# Questions at an Acidic Helix: A Nanobody Against an SIS Domain Protein

The feature to notice first on this target is an aspartate on an exposed helix: a negative charge with a second aspartate one helical stretch before it. The target is an SIS domain-containing protein from a Phycisphaerae bacterium, and SIS domains are best known for binding phosphorylated sugars. The binder is a nanobody. Every structure here, and every gain, loss or tie, is a computed estimate, not a laboratory measurement.

Target sequence: MKSHSDHSAAMTRAIEEAGRVPALMMQRVDVLSSVADLLISRLREERKVLTCGNGGSAAEASHLAEELVGRFRADRRALPAVCLCADAAALTCIANDWDYAEVFARQVEAHGAAGDVLIALSTSGRSPSIVRALERGRQRGLTTVGLLGSAGSPAQPLCDLSLTLDGLSAARVQEAHLLAIHLLLEQIDAAFAA

Starting nanobody, the first template: QVQLQESGGGLVQAGGSLRLTCALSERLRFVPVSGWFRQPPGKEREFVASLYRVTGSTHYTDSVKGRFTISRDNAENTLYLQMNSLKTEDTAVYYCAAAGGSGGPSEEEYDYWGQGTQVTVSS

Backbone model:
Amino acid sequence: MKSHSDHSAAMTRAIEEAGRVPALMMQRVDVLSSVADLLISRLREERKVLTCGNGGSAAEASHLAEELVGRFRADRRALPAVCLCADAAALTCIANDWDYAEVFARQVEAHGAAGDVLIALSTSGRSPSIVRALERGRQRGLTTVGLLGSAGSPAQPLCDLSLTLDGLSAARVQEAHLLAIHLLLEQIDAAFAA
Amino acid sequence: QVQLQESGGGLVQAGGSLRLTCALSERLRFVPVSGWFRQPPGKEREFVASLYRVTGSTHYTDSVKGRFTISRDNAENTLYLQMNSLKTEDTAVYYCAAAGGSGGPSEEEYDYWGQGTQVTVSS
């Protein structure tokens, strides 16, 4: 049974680990800039963005897509994005009739077109649903982007561009992914400002 | 499917020059890091040069500094290696490589590789 001081110590260690994220992300500005350039270029070409992820990464995938369709901070036109986690009926249908591994891949097949961008968020980079989505995206001519965790995951070689973050727990990786999402959205808002 | 395609290799006399070309597929247009490696006869593949797309920063192995220049034409989506003052030690199969994340002097940091082009420098 943990005491009150055990909670505080555990939270302190977690906050200290989170304090490493800015320095790690500073070392990834080249990748983040490349992802921003890709997205701006493809959105200007009237291509769309598909996002996917599981659990907390599904929430972040949804956040990224909705901020493109809506706006993050600046007034600008709606930009085409679809979160593949959003249609619960599609998710249950595909999982029930095929396999959960196909829940995003089948939607990539239905919605993805050559030149579109698939952004997969996965702290492990090992989830079959993420691996299959990336495989299907490549097969259909989409450019694939991974917001991942540690380098060397099965998802990484399937990504044309990838953010990797070594030495962080899954929760801290998701915090870094949120920072990445906001950085990308700020650049996209600036590029499309009225 | 072919993501990177090298060309421009061949036979050249010591002191001569060659320019290697690497066509990057559209899929790789925005890769943050691209570069060149080489495999001398009977040796392991070694780093030659890298280029960071956004900053334009370049890095070279010591033995080629001042003689080789890496560059990229973003409009043509093409990476170059200009090789001047060639030496017999530069004889190798040259590989174009790209990384979708961070790259560096270690080949395991690169995700995409061409099939290589032979450069032979005669004395």

Numbers run sequentially along each chain. The aspartate in question is the target's Asp37, and its partner is Asp30. In the starting model, the binder's Arg53, in CDR2, forms a salt bridge with Asp37. CDR1 lies across the same helix and reaches the target's Asp160 loop, while CDR3 covers the strand and loop around Ser162 and Cys159. Each variant below is compared with the template of the moment.

## 1. p.Val54Lys

Q: Does p.Val54Lys improve predicted binding to the target?

A: Yes, the prediction is better, and Lys54 enters the template. Position 54 is in CDR2, facing the target's acidic helix. Val54 only packs against the target's Ser33, whereas Lys54 forms a salt bridge with Asp37. The likely reason is charge: a positive side chain suits an acidic patch better than a small greasy one.

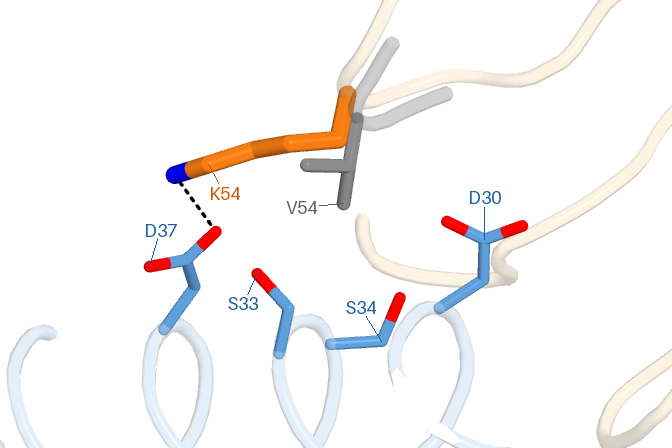
Close-up of p.Val54Lys, with the old side chain in gray, the new one in orange and target residues Asp30, Ser33, Ser34 and Asp37 in blue. The close-ups each come from a single predicted structure, whose polar contacts are dashed; the text follows the consensus of the predictions, so the two can differ.

## 2. p.Arg27His/p.Arg53Val

Q: Determine whether the p.Arg27His/p.Arg53Val variant is predicted to retain, exceed or fall short of the binding of the template.

A: It falls far short in the prediction, so the template stays. Arg27, in CDR1, forms a salt bridge with the target's Asp160, hydrogen-bonds to the backbone of Leu142 and packs against Arg138, despite the like charge there. Arg53 forms a salt bridge with Asp37 and a hydrogen bond to Ser34. With both swapped, the model no longer places the binder reliably, so there are no new contacts to interpret. Losing strong positive charge opposite two aspartates is a plausible cause, but the pair cannot show which swap costs more.

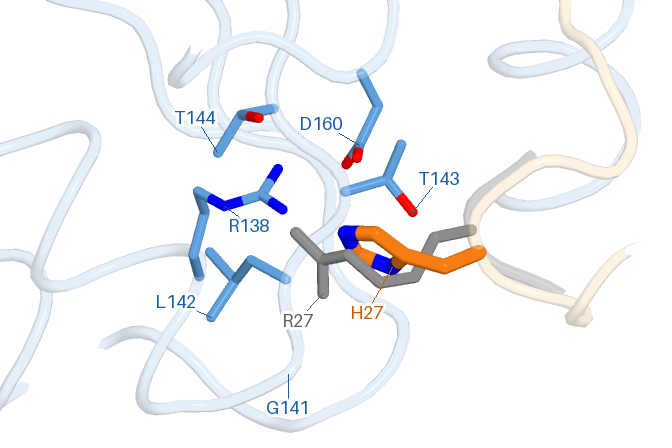
Close-up of p.Arg27His, with target residues Arg138, Gly141, Leu142, Thr143, Thr144 and Asp160.

## 3. p.Arg27Lys

Q: Could you kindly advise me whether p.Arg27Lys weakens or strengthens the predicted grip of this binder on the target?

A: It weakens it, by the prediction, and Arg27 is kept. Lys27 holds on to much of what Arg27 does: the salt bridge with the target's Asp160 and the hydrogen bond to the backbone of Leu142. The binder's Arg29 even gains a hydrogen bond to Ser41. What disappears is the packing against Arg138. The inference is that charge alone is not enough here, and that arginine's larger, flatter end group adds useful contact.

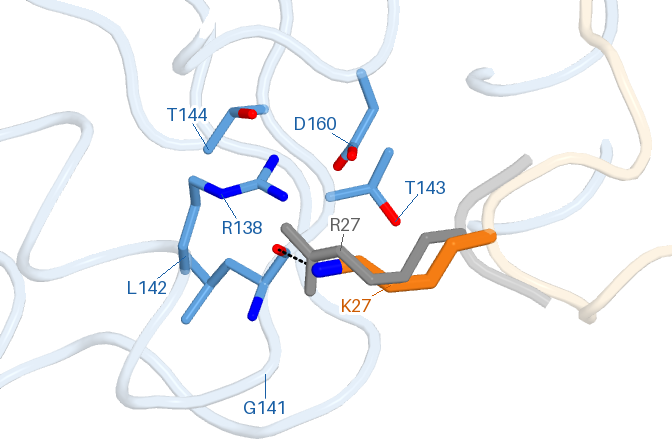
Close-up of p.Arg27Lys, with target residues Arg138, Gly141, Leu142, Thr143, Thr144 and Asp160.

## 4. p.Gly103Asp

Q: Does p.Gly103Asp improve predicted binding to the target?

A: No, the prediction is worse, and Gly103 remains. This CDR3 position has no lasting contact with the target as glycine, and none as aspartate. The contacts therefore do not explain the loss. An effect on the shape of the loop is possible, but nothing in the model's contacts demonstrates it.

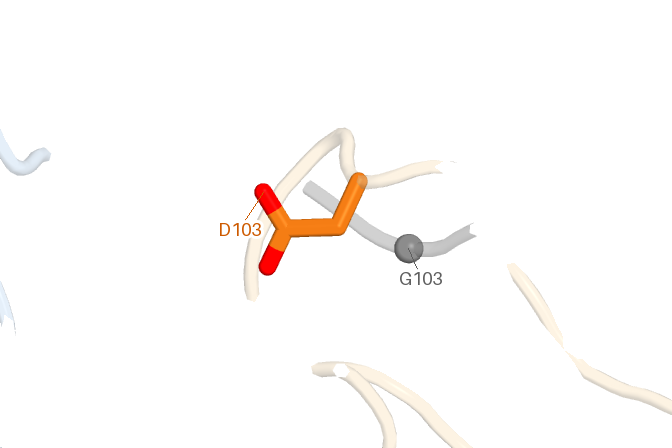
Close-up of p.Gly103Asp, where no target residue is near enough to be drawn.

## 5. p.Ser102Val/p.Asp111Tyr

Q: Determine whether the p.Ser102Val/p.Asp111Tyr variant is predicted to retain, exceed or fall short of the binding of the template.

A: It exceeds it in the prediction, and both swaps join the template. In CDR3, Ser102 and Asp111 start with only marginal contacts. Val102 now packs against the target's Arg28, while Tyr111 packs against Gln156 and Pro157 and hydrogen-bonds to Gln156. Nearby, the binder's Tyr112 trades a hydrogen bond to the backbone of Cys159 for one to Arg138, and Glu26 loses its salt bridge with Arg42. More contact surface in CDR3 probably helps, though the two swaps arrive together and share the credit.

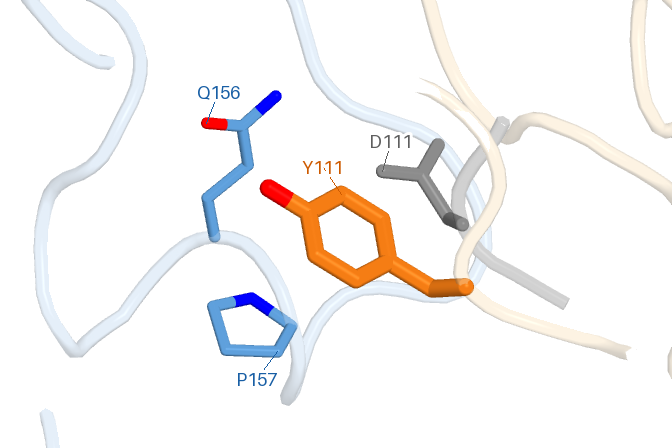
Close-up of p.Asp111Tyr, with target residues Gln156 and Pro157.

## 6. p.Phe30Arg

Q: Could you kindly advise me whether p.Phe30Arg weakens or strengthens the predicted grip of this binder on the target?

A: It weakens it greatly, by the prediction, so Phe30 stays. Phe30, in CDR1, packs against the target's Asp37, Leu38 and Ser41, and its backbone hydrogen-bonds to Ser34. With Arg30 the model loses a dependable placement of the binder. Although Asp37 is close by, a positive charge does not rescue this position. The likely reason is that a charged chain is a poor stand-in for an aromatic ring beside Leu38.

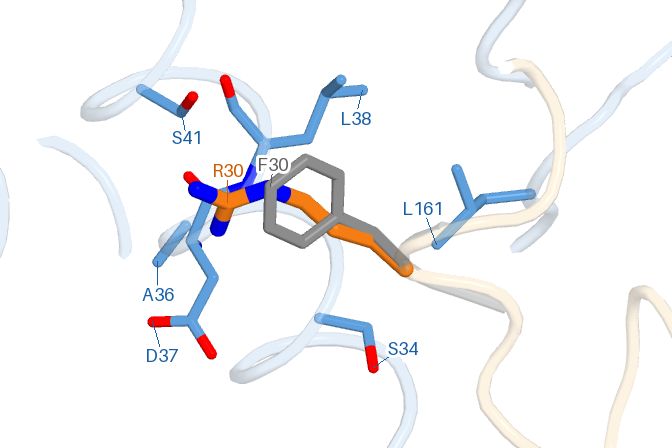
Close-up of p.Phe30Arg laid onto the earlier design's pose, with target residues Ser34, Ala36, Asp37, Leu38, Ser41 and Leu161.

## 7. p.Tyr111Trp/p.Tyr112Trp

Q: Does p.Tyr111Trp/p.Tyr112Trp improve predicted binding to the target?

A: No, the prediction is worse, and both tyrosines remain. Tyr111 packs against the target's Gln156 and Pro157 and hydrogen-bonds to Gln156; Trp111 keeps the packing but not the hydrogen bond. Tyr112 hydrogen-bonds to Arg138 and Asp160; Trp112 packs against Cys159 and Asp160 instead. Elsewhere, Arg27 loses its hydrogen bond to the backbone of Arg138, and Pro32 its packing against Leu161. The bulk of two tryptophans may be more than this surface accommodates, but the pair does not reveal which one matters.

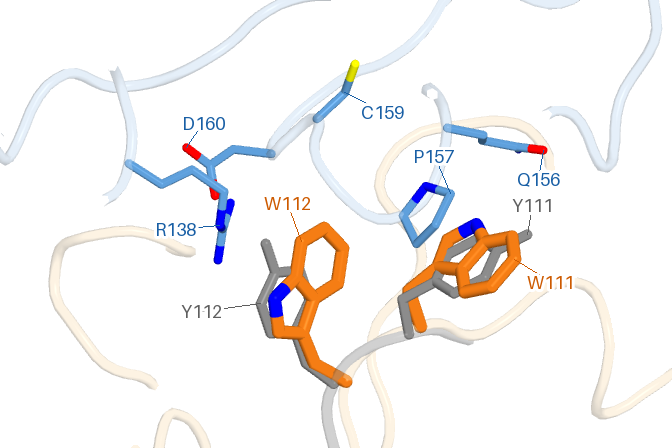
Close-up of p.Tyr111Trp/p.Tyr112Trp, with target residues Arg138, Gln156, Pro157, Cys159 and Asp160.

## 8. p.Phe30Gln

Q: Determine whether the p.Phe30Gln variant is predicted to retain, exceed or fall short of the binding of the template.

A: It falls far short in the prediction, and Phe30 is kept. The ring being replaced packs against the target's Asp37, Leu38 and Ser41. Gln30 is uncharged, yet once more the model finds no trustworthy placement. Taken with p.Phe30Arg, this suggests that the trouble is the loss of the greasy aromatic surface, not positive charge as such.

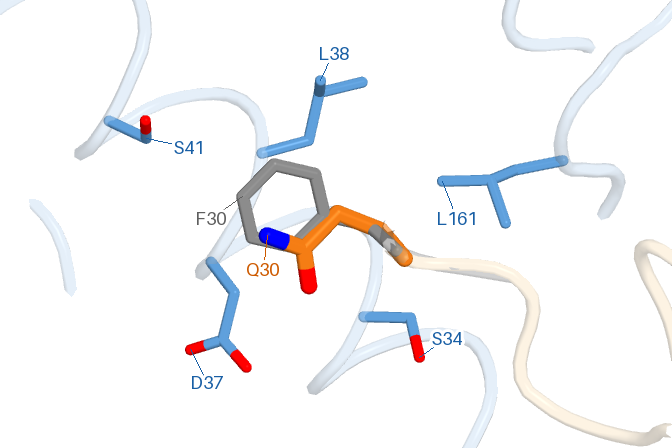
Close-up of p.Phe30Gln, with target residues Ser34, Asp37, Leu38, Ser41 and Leu161.

## 9. p.Tyr112Phe

Q: Could you kindly advise me whether p.Tyr112Phe weakens or strengthens the predicted grip of this binder on the target?

A: It strengthens it, by the prediction, and Phe112 enters the template. The swap removes a single hydroxyl, and with it the hydrogen bonds to the target's Arg138 and Asp160; Phe112 packs against Asp160. Neighbors in the binder rearrange: Gln3 now hydrogen-bonds to Arg138, and Glu26 regains its salt bridge with Arg42. Arg27 loses its hydrogen bond to the backbone of Arg138, and Pro32 its packing against Leu161. A plausible reading is that the ring matters more here than the hydroxyl, with other residues taking over some polar contacts.

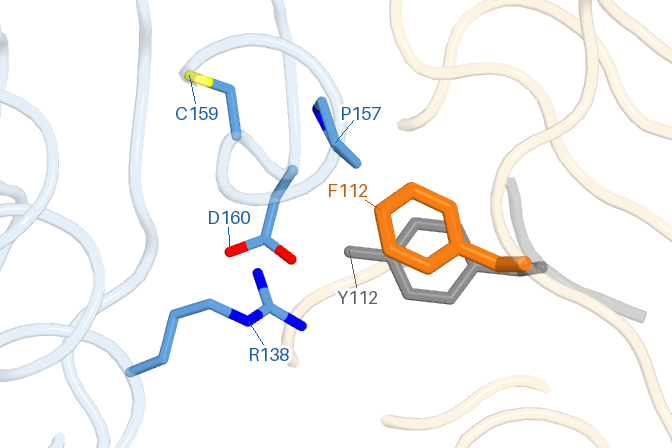
Close-up of p.Tyr112Phe, with target residues Arg138, Pro157, Cys159 and Asp160.

## 10. p.Lys54Asn

Q: Does p.Lys54Asn improve predicted binding to the target?

A: No, it's roughly neutral in the prediction, and Lys54 stays in the template. Lys54 forms a salt bridge with the target's Asp37; Asn54 replaces it with hydrogen bonds to Asp30 and Ser33. Next door, Arg53 gains packing against Asp37 but loses its hydrogen bond to Ser34. The new polar contacts probably make up for the lost charge.

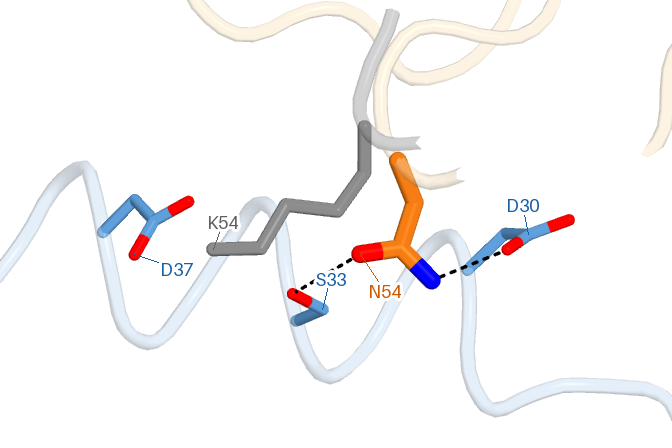
Close-up of p.Lys54Asn, with target residues Asp30, Ser33 and Asp37.

## 11. p.Gly101Asn

Q: Determine whether the p.Gly101Asn variant is predicted to retain, exceed or fall short of the binding of the template.

A: It retains it, as far as the prediction can tell, and Gly101 is kept. Gly101, in CDR3, sits at the edge of contact with the target's Val31 and Ser162. Asn101 packs against Ser162 and hydrogen-bonds to Thr164. These extra contacts bring no predicted gain, and the model does not show what cancels them.

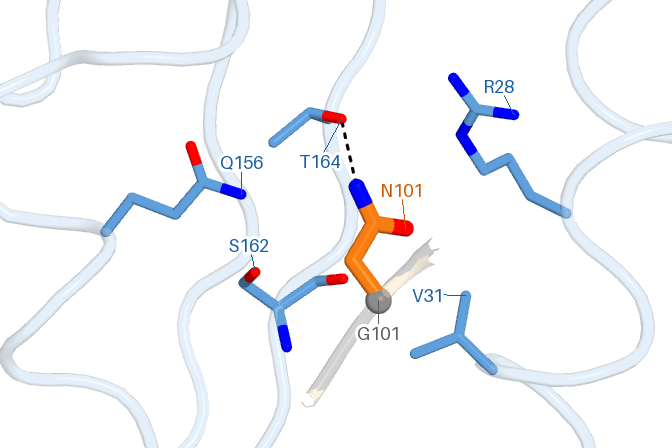
Close-up of p.Gly101Asn, with target residues Arg28, Val31, Gln156, Ser162 and Thr164.

## 12. p.Lys54Phe/p.Gly101Gln

Q: Could you kindly advise me whether p.Lys54Phe/p.Gly101Gln weakens or strengthens the predicted grip of this binder on the target?

A: It weakens it, by the prediction, so the template is unchanged. Phe54 packs against the target's Val29, Asp30 and Ser33 but gives up the salt bridge with Asp37. Gln101 makes only marginal contacts, much like the glycine before it. In addition, Pro32 stops packing against Ser34, and Val102 shifts from Arg28 to Asp30. Phenylalanine offers the acidic helix neither charge nor a hydrogen bond, which may be the cause, though the swaps are not tested apart here.

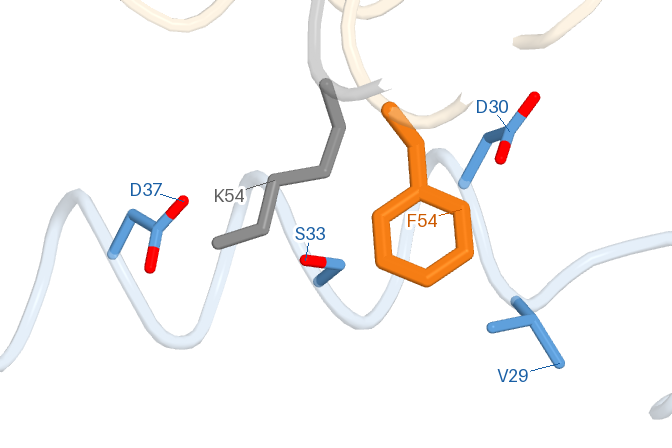
Close-up of p.Lys54Phe, with target residues Val29, Asp30, Ser33 and Asp37.

## 13. p.Arg27Ser

Q: Does p.Arg27Ser improve predicted binding to the target?

A: No, the prediction is worse, and Arg27 remains. Ser27 keeps a hydrogen bond to the target's Asp160 but loses the salt bridge there and the hydrogen bond to the backbone of Leu142. The binder's Gln3 and Leu28 both move into contact with Asp160, without restoring the balance. The short, uncharged serine probably cannot replace arginine's reach and charge.

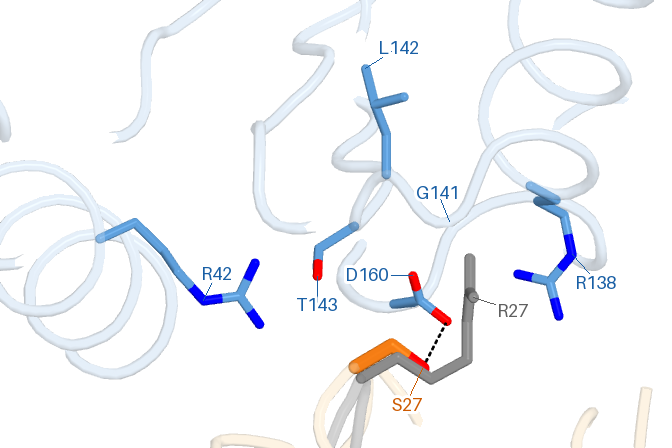
Close-up of p.Arg27Ser, with target residues Arg42, Arg138, Gly141, Leu142, Thr143 and Asp160.

## 14. p.Glu26Asp

Q: Determine whether the p.Glu26Asp variant is predicted to retain, exceed or fall short of the binding of the template.

A: It retains it in the prediction, and Glu26 stays. In CDR1, Glu26 forms a salt bridge with the target's Arg42, and Asp26 forms the same one. The two side chains carry the same charge and differ by one carbon in length, so a near tie is unsurprising.

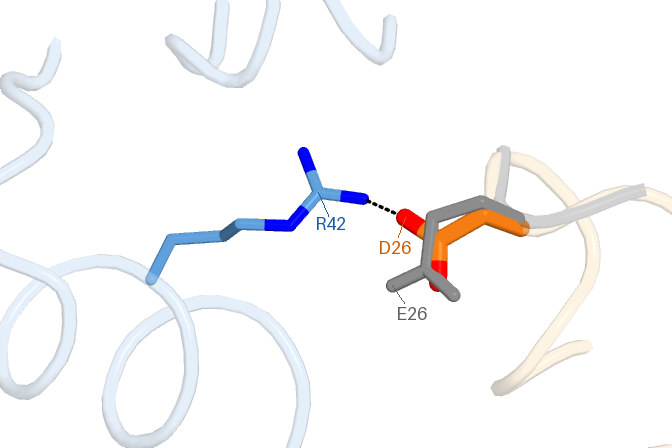
Close-up of p.Glu26Asp, with target residue Arg42.

## 15. p.Tyr52Arg/p.Lys54Arg

Q: Could you kindly advise me whether p.Tyr52Arg/p.Lys54Arg weakens or strengthens the predicted grip of this binder on the target?

A: It strengthens it, by the prediction, and both arginines enter the template. Tyr52, in CDR2, has only a marginal contact with the target's Asp30, while Arg52 forms a salt bridge with it. Arg54 gives up Lys54's salt bridge with Asp37 for one with Asp30, and also packs against Val29, Asp30 and Ser33. Arg53 adds packing against Asp37. More positive charge facing the two aspartates is the likely reason, with the credit shared between the swaps.

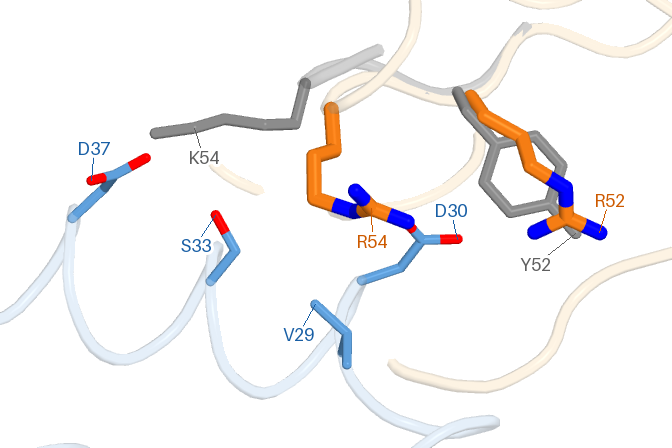
Close-up of p.Tyr52Arg/p.Lys54Arg, with target residues Val29, Asp30, Ser33 and Asp37.

## 16. p.Arg53Thr

Q: Does p.Arg53Thr improve predicted binding to the target?

A: No, the prediction is worse, and Arg53 is kept. Arg53 packs against the target's Asp37 and forms a salt bridge with it; Thr53 has no lasting contact. Arg54 picks up a salt bridge with Asp37, yet Phe30 loses its backbone hydrogen bond to Ser34, and Pro32 its packing against Asp30 and Val31. The inference is that a neighboring arginine only partly covers for the missing charge.

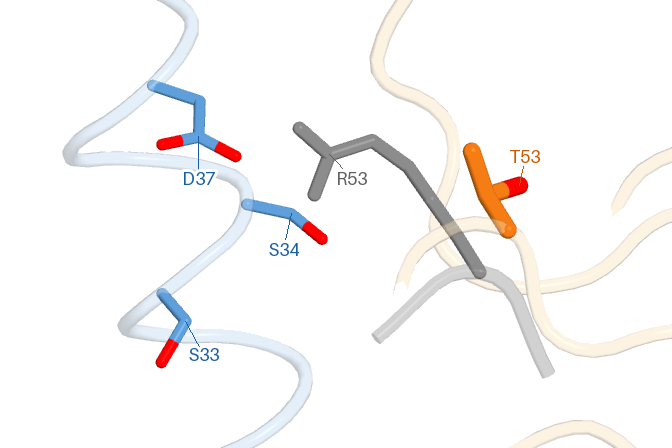
Close-up of p.Arg53Thr, with target residues Ser33, Ser34 and Asp37.

## The best design

The best design overall is the template carrying Arg52, Arg54, Val102, Tyr111 and Phe112. It is predicted to bind far better than the starting nanobody, and its interface is modelled with confidence. Whether it binds in reality is unknown.

Final sequence: QVQLQESGGGLVQAGGSLRLTCALSERLRFVPVSGWFRQPPGKEREFVASLRRRTGSTHYTDSVKGRFTISRDNAENTLYLQMNSLKTEDTAVYYCAAAGGVGGPSEEEYYFWGQGTQVTVSS

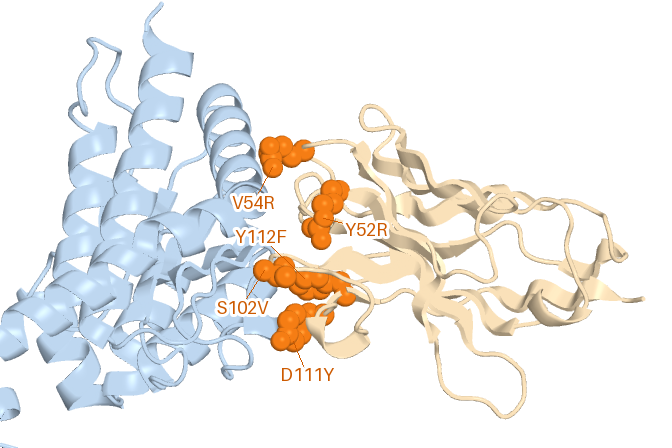
The whole final complex, with the target in pale blue, the binder in pale orange and the side chains that differ from the start as orange spheres.

## What this target wants from a binder

Q: Which positions carry the interface, and what does each need?

A: The predictions favor positive charge in CDR2, facing the target's Asp30 and Asp37. Arginine is best kept at 53. At 54, lysine improves on valine and asparagine roughly matches lysine; arginine does well there alongside Arg52, though that pair is never separated. In CDR1, the predictions favor arginine at 27, where neither lysine nor serine is an adequate substitute, and phenylalanine at 30, beside Leu38. An acid at 26 suits Arg42, and either length will do. In CDR3, they favor phenylalanine over tyrosine at 112, and Val102 with Tyr111 as a pair.

Q: What is best avoided?

A: The predictions count most heavily against polar or charged replacements for Phe30, and against removing Arg27 and Arg53 together. They also disfavor aspartate at 103, for reasons the contacts leave open, and tryptophan at 111 and 112 together. Phenylalanine at 54 is doubtful, since it is tried only alongside a swap at 101. Finally, added contacts are no guarantee: Asn101 gains two and is predicted to change almost nothing.